The site on the general stress protein of Sporosarcina newyorkensis posed a problem of mixed chemistry. Its helices carried acidic side chains among leucines, while the neighboring loops and strand combined amides with hydrophobic groups. Covering such a surface displaces water, which is welcome around nonpolar atoms but costly around polar ones.

Target sequence: MHEIFTTEQWEDLLDQSNEVPILLMKHSSTCPISLAAFDAFQRVETDLPKYYLIVQKSRPLSREIEGDLQIRHESPQLFLMKNGNVVWQATHYSIREPAITHAIQEHYA

Starting nanobody sequence: QVQLQESGGGLVQAGGSLRLSCAASGSLASYPQSGWYRQAPGKQREFVAISMPQRTLYAGSVKGRFTISRDNAKNTVYLQMNSLEPEDTAVYYCNVNRGVTQYWGQGTQVTVSA

In silico complex, binder last:
Amino acid sequence: MHEIFTTEQWEDLLDQSNEVPILLMKHSSTCPISLAAFDAFQRVETDLPKYYLIVQKSRPLSREIEGDLQIRHESPQLFLMKNGNVVWQATHYSIREPAITHAIQEHYA
Amino acid sequence: QVQLQESGGGLVQAGGSLRLSCAASGSLASYPQSGWYRQAPGKQREFVAISMPQRTLYAGSVKGRFTISRDNAKNTVYLQMNSLEPEDTAVYYCNVNRGVTQYWGQGTQVTVSA
């Protein structure tokens, strides 16, 4: 998994999502729910690129992503993105390894 | 729920221009993201342009030649295509998004002759 910090990295992710679906997680590093979700995200086996940001470290980026996507910020929050769009999301306790694997299977083309 | 209808496609010579329109059946203002995609015969659908509230992105192959725009009063998304090349030949689809909810048009054919 690869951490992102900057607007340029976010723009690169959007461009990359036009070639291959990508996974992006908003992670709260001090929250037990987010720690469990992050662990589940790490364990998912996939060829898809996995990205994350740490909300406490990268709050301006987190807000920029909210503004671009017009999806209310949550943490933990996991996006599956394809062609610059969010095609699936999960938040909080819904971020589980089986749910992520199923979403990948539904949207991987 | 919104329905989208593309128009403005057709046959054009290389170097020419076309303007595609995508008319929405409902309020386009409710859908902050919009985009244009294309699919050439035998190829996967590919990204052309995306308009978001704070940024616009273009595929490298069309940057500088194509412009996405919208008119919320007319509930229409546009794609202005200049300096067209034979490689731009494809069916062009528009879409609009709010969150994970997205709607797609049925497509309009653009054919660019040498």

Residues are numbered sequentially along each chain, without an antibody numbering scheme. Nothing was measured, and every structure and outcome below is a computed prediction. Each candidate was made from the current lead and compared with it.

## Candidate 1: G99->Q

With G99->Q in CDR3, the binder's engagement with the target was predicted to stay about the same. Glycine had only grazed target L69, Q70, I71 and V86, whereas glutamine rested against I71. Binder Q54 gained a hydrogen bond to the target's E64 backbone, but binder Y37 lost its bond to target N85, and binder I50 left target G84. Gains and losses may have cancelled, and the swap was not kept.

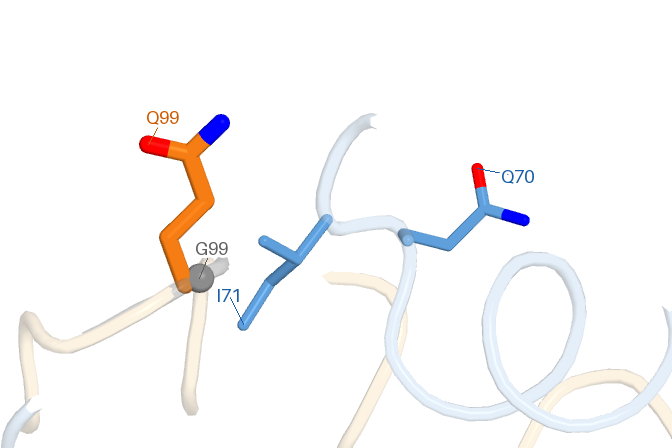
G99->Q near target Q70 and I71, with the old side chain in gray, the new one in orange and target residues in blue. These views use one predicted model apiece and draw its polar contacts as dashes; the text goes by what most predictions agree on, which may be fewer bonds.

## Candidate 2: N97->E

Incorporating N97->E in CDR3 reduced predicted affinity. Asparagine had lain against target N85 and hydrogen-bonded to it. The variant could not be placed reliably, so the cause is an inference: glutamate is longer, lacks the amide's hydrogen-bond donor and brings negative charge toward an acidic site.

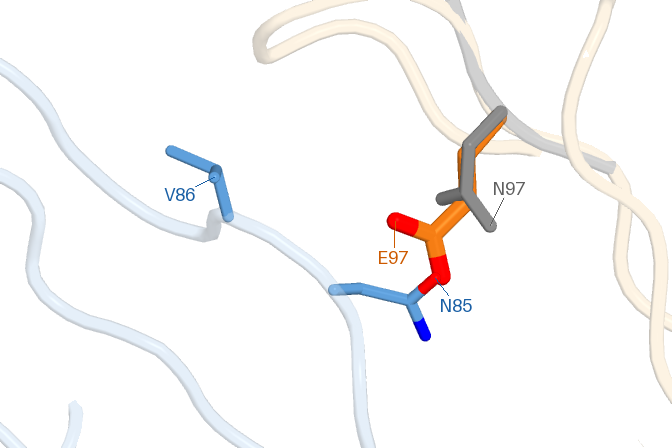
N97->E laid onto the earlier design's pose, beside target N85 and V86.

## Candidate 3: N97->Y

For N97->Y, the prediction was much weaker binding. Again no dependable pose emerged. Since tyrosine is uncharged, charge alone could not explain both losses at this position. A compact amide probably suited target N85 better than either larger side chain.

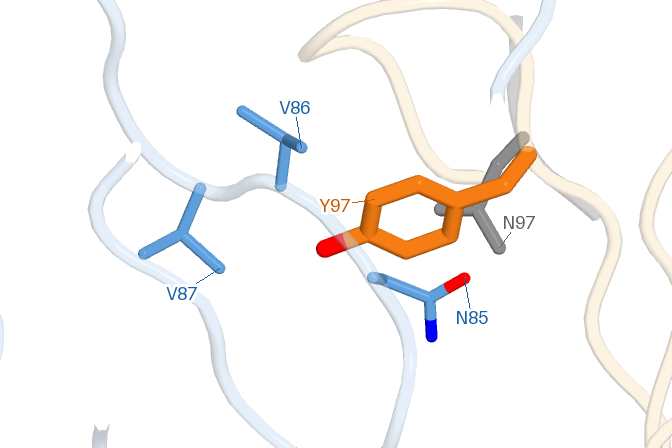
N97->Y with target N85, V86 and V87.

## Candidate 4: Q33->E

The CDR1 swap Q33->E appeared to hurt modelled binding badly. Glutamine had hydrogen-bonded to the backbone of target D68, and the variant's placement was uncertain. Glutamate has nearly the same shape, which points to chemistry as the cause: it cannot donate a hydrogen bond to a backbone carbonyl, and D68 may have repelled it.

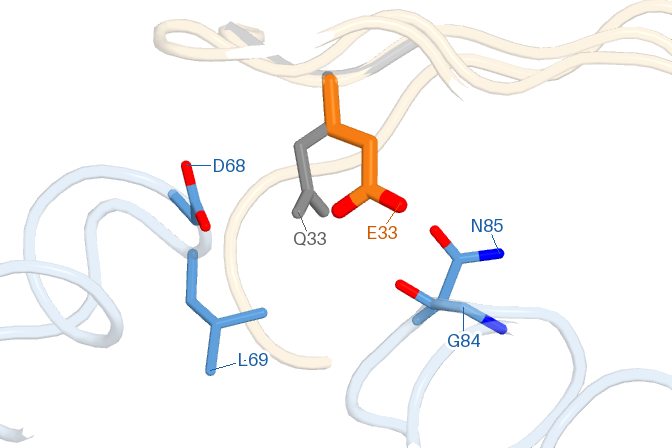
Q33->E laid onto the earlier design's pose, among target D68, L69, G84 and N85.

## Candidate 5: P53->A + N97->H

P53->A + N97->H was unfavorable for predicted binding. In the current lead, the CDR2 proline sat against target D68 and Q70, while the CDR3 asparagine bonded to target N85. Either contact could have suffered, but the pair gave no trustworthy pose, and neither swap could be blamed alone.

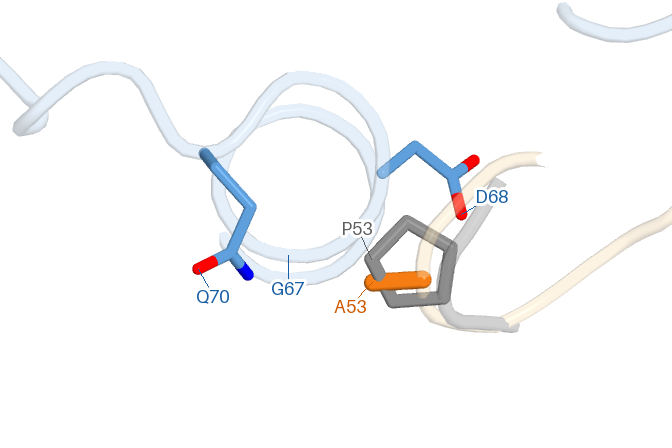
P53->A near target G67, D68 and Q70.

## Candidate 6: R55->G

When the binder took on R55->G in CDR2, its computed engagement was severely impaired. Arginine had formed salt bridges with E11, E64 and D68 on the target's helices. No reliable pose remained, plausibly because glycine offered this acidic cluster no positive charge and also loosened the loop.

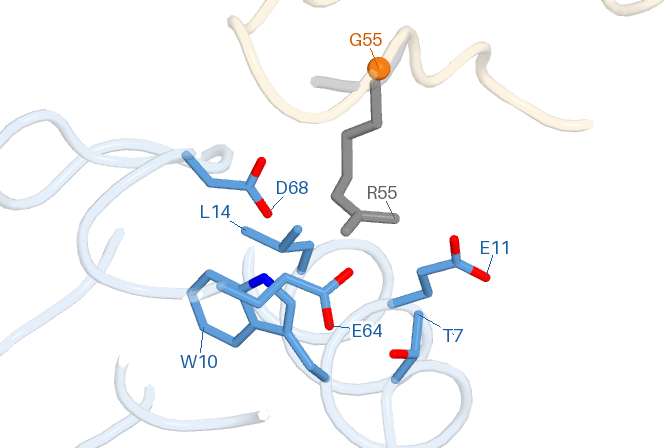
R55->G laid onto the earlier design's pose, with target residues including E11, E64 and D68.

## Candidate 7: T56->L

Introducing T56->L in CDR2 greatly boosted predicted affinity, and this candidate became the current lead. Neither threonine nor leucine made lasting contact with the target. Elsewhere, binder F47 gained contact with target N83, and binder Q33 gave up its bond to the target's D68 backbone. These shifts did not explain so large a gain, though an indirect effect on loop shape was possible.

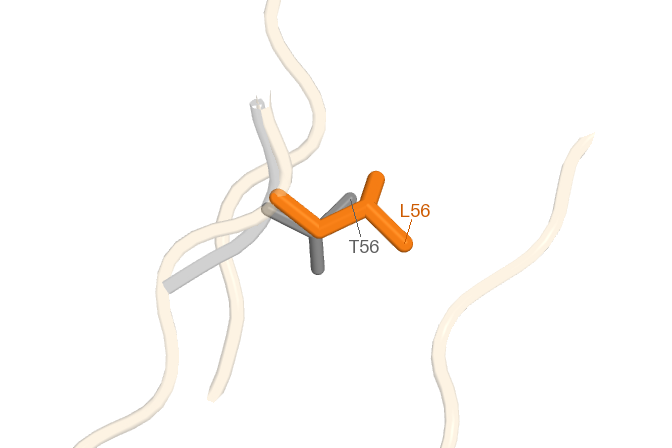
T56->L, with no target residue close enough to draw.

## Candidate 8: M52->L

The predicted call on M52->L in CDR2 was a large loss of binding. Methionine had touched target L14 and D68, but leucine reached only L14. Despite some new packing elsewhere, the binder's framework lost hydrogen bonds from Y37 to target N83 and N85, and from the F47 backbone to target N18. Branched leucine may have fitted less well than flexible methionine and shifted the binding face.

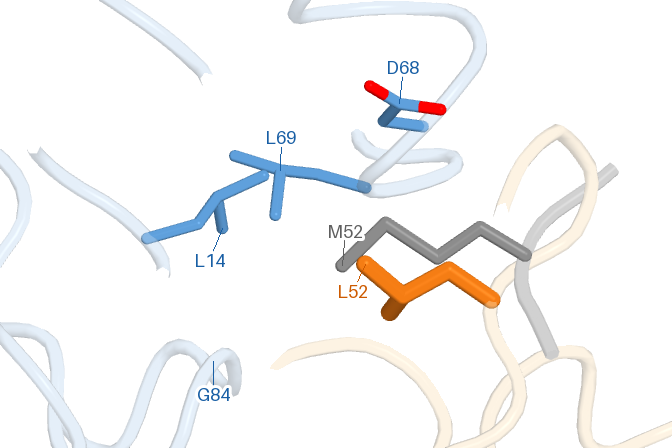
M52->L among target L14, D68, L69 and G84.

## Candidate 9: V100->I

V100->I in CDR3 seemed to matter little for modelled binding and was not kept. Valine had lain along target strand residues V86, V87 and W88, while isoleucine retained only V86. The larger branched side chain was apparently tolerated without adding anything.

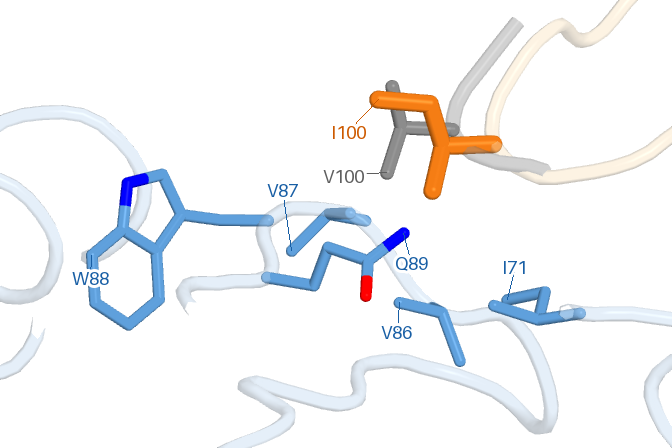
V100->I with target I71 and V86 through Q89.

## Candidate 10: G99->A

G99->A was strongly unfavorable for computed binding. Glycine had skimmed target I71 and V86, and alanine settled against I71. Binder N97 gained packing with target N85, but binder F47 lost its backbone bond to target N18 and its contact with N83, and binder I50 left target G84. The local gain may have come at the expense of the wider fit.

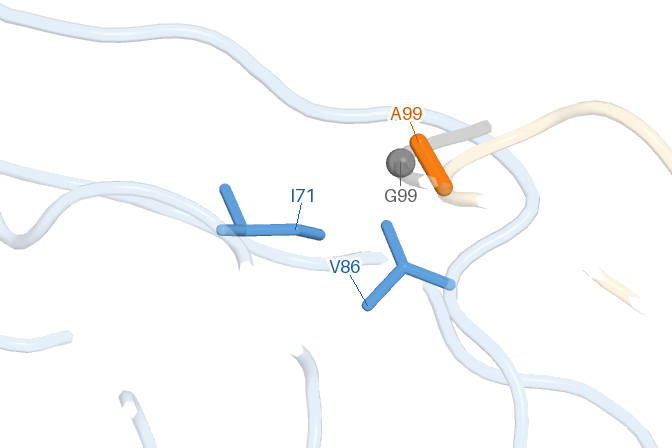
G99->A beside target I71 and V86.

## Candidate 11: G99->L

With G99->L, engagement was expected to be greatly impaired. No convincing pose showed what replaced glycine's light contacts with target I71 and V86. Size alone was a poor explanation, because glutamine had been tolerated, albeit in the starting design. This position may instead disfavor nonpolar side chains.

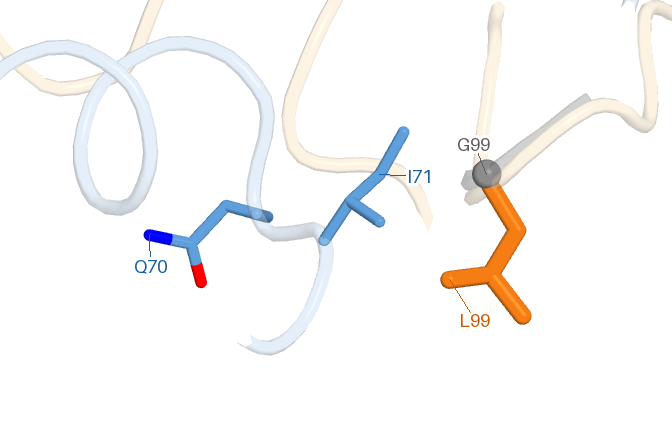
G99->L beside target Q70 and I71.

## Candidate 12: Q33->R + G99->Q

Incorporating Q33->R + G99->Q raised predicted affinity, and both swaps joined L56 in the current lead. Binder Q33 had by then been hydrogen-bonding to target N85 and the G84 backbone. Arginine kept those bonds, reached the target's D68 backbone and lay against L69. Binder Q99 only brushed target Q70, I71, V86 and Q89.

The binder's framework also gained contacts, with R45, E46 and F47 meeting target N83, N18 and L14 respectively, while binder M52 and R55 lost some packing. A long, positive hydrogen-bond donor plausibly suited this acidic neighborhood, but Q33->R was never tried alone, so the credit belonged to the pair.

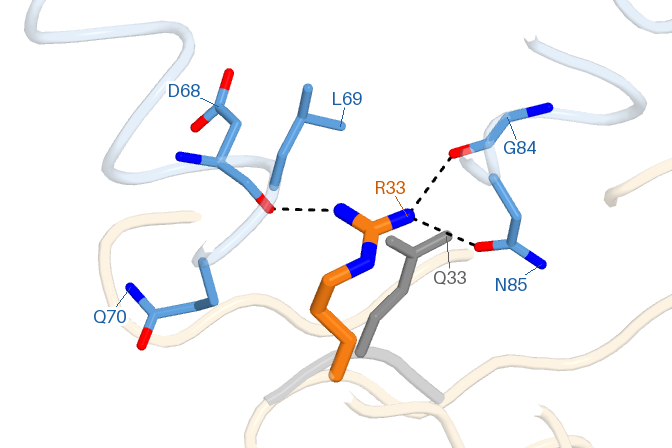
Q33->R among target D68, L69, Q70, G84 and N85.

## Candidate 13: P53->L + R55->L

For P53->L + R55->L in CDR2, the prediction was sharply reduced binding. The leucines preserved packing against target Q70 and E11 respectively, but the salt bridges to target E11, E64 and D68 vanished. Binder R33 also traded its hydrogen bonds for a bond to the target's L69 backbone. Lost charge would fit the earlier R55->G result, although the proline swap may have contributed.

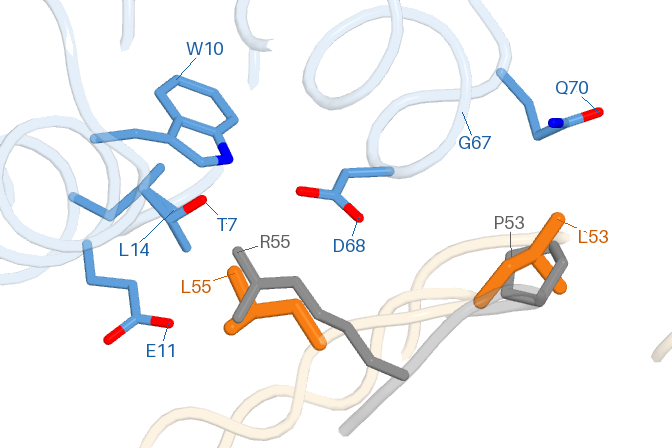
P53->L + R55->L with target residues including E11, D68 and Q70.

## Candidate 14: T101->V

T101->V in CDR3 appeared to make little difference to computed binding, and the current lead stood. Neither residue held a steady contact with the target, so exchanging a hydroxyl for a methyl group probably had little to act on.

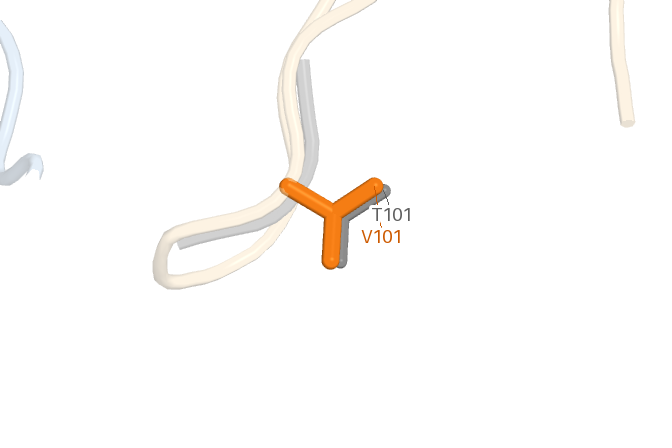
T101->V, with no target residue near enough to show.

## Candidate 15: R33->A

R33->A in CDR1 was highly unfavorable for predicted binding. Alanine could not supply arginine's hydrogen bonds to target N85 and the D68 and G84 backbones, and it had far less reach toward target L69. The variant's pose was unresolved, but together with Q33->E, the result suggested that this position needed a long hydrogen-bond donor.

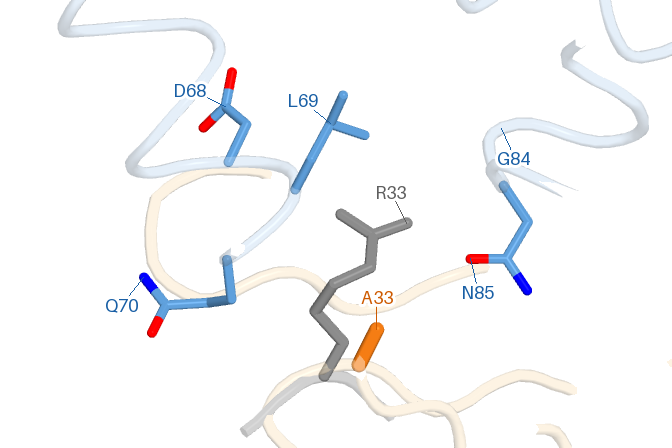
R33->A among target D68, L69, Q70, G84 and N85.

## Candidate 16: Y58->F + V100->A

When the binder took on Y58->F + V100->A, its modelled engagement was impaired. In CDR2, tyrosine's faint contact with target D15 disappeared with phenylalanine. In CDR3, alanine merely grazed target V86, where valine had covered V86, V87 and W88. Reduced strand packing was a plausible cause, but the swaps were not tested separately.

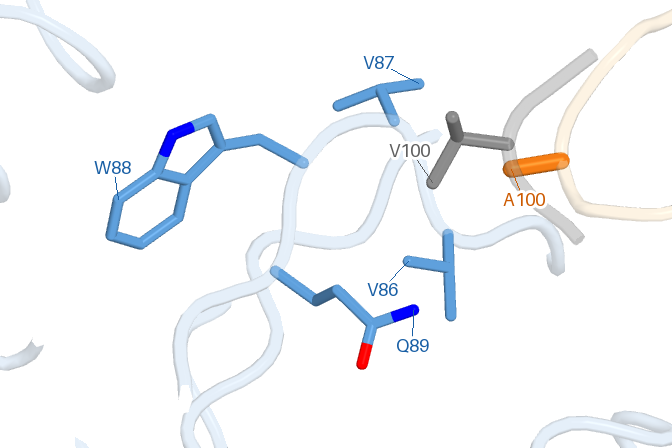
V100->A beside target V86, V87, W88 and Q89.

## Candidate 17: L57->Y

Introducing L57->Y in CDR2 improved predicted affinity, and the swap was kept. Leucine had touched only target L14. Tyrosine spread across target E11, L14 and D15 and hydrogen-bonded to D15 and the E11 backbone, although binder F47 lost contact with D15. A ring tipped with a hydroxyl seemed well matched to a helix bearing both nonpolar and acidic groups.

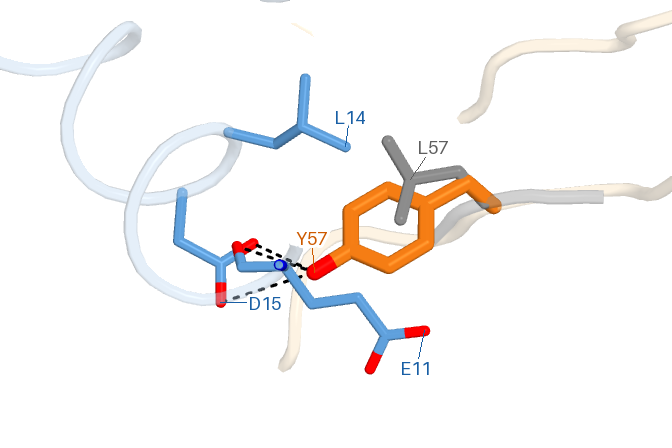
L57->Y with target E11, L14 and D15.

## What the predictions favor

The best design carried Q33->R + T56->L + L57->Y + G99->Q and was predicted to bind far better than the start, with a confidently modelled interface.

Final sequence: QVQLQESGGGLVQAGGSLRLSCAASGSLASYPRSGWYRQAPGKQREFVAISMPQRLYYAGSVKGRFTISRDNAKNTVYLQMNSLEPEDTAVYYCNVNRQVTQYWGQGTQVTVSA

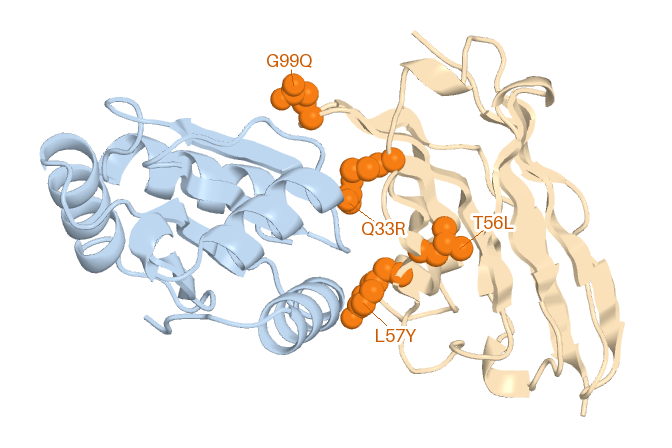
The final complex, with the target in pale blue, the binder in pale orange and side chains that differ from the start as orange spheres.

Against this target, the predictions favored long, positive hydrogen-bond donors: binder R55 at the acidic cluster of target E11, E64 and D68, and binder R33 at target N85 and the nearby backbone. Around them, the preferred binder residues were tyrosine at 57 against the helix, flexible methionine at 52, a compact amide at 97 for target N85, and valine or isoleucine at 100 against the strand. Leucine at 56 helped without any steady contact, while framework Y37 and F47, never swapped, held the region around target N83.

The swaps to avoid were those that put an acid at binder position 33 or 97, cut R33 down to alanine, removed the charge at 55, enlarged N97, replaced M52 with leucine or placed a nonpolar side chain at 99. A new local contact was a poor guide to predicted binding when hydrogen bonds and packing elsewhere were lost with it.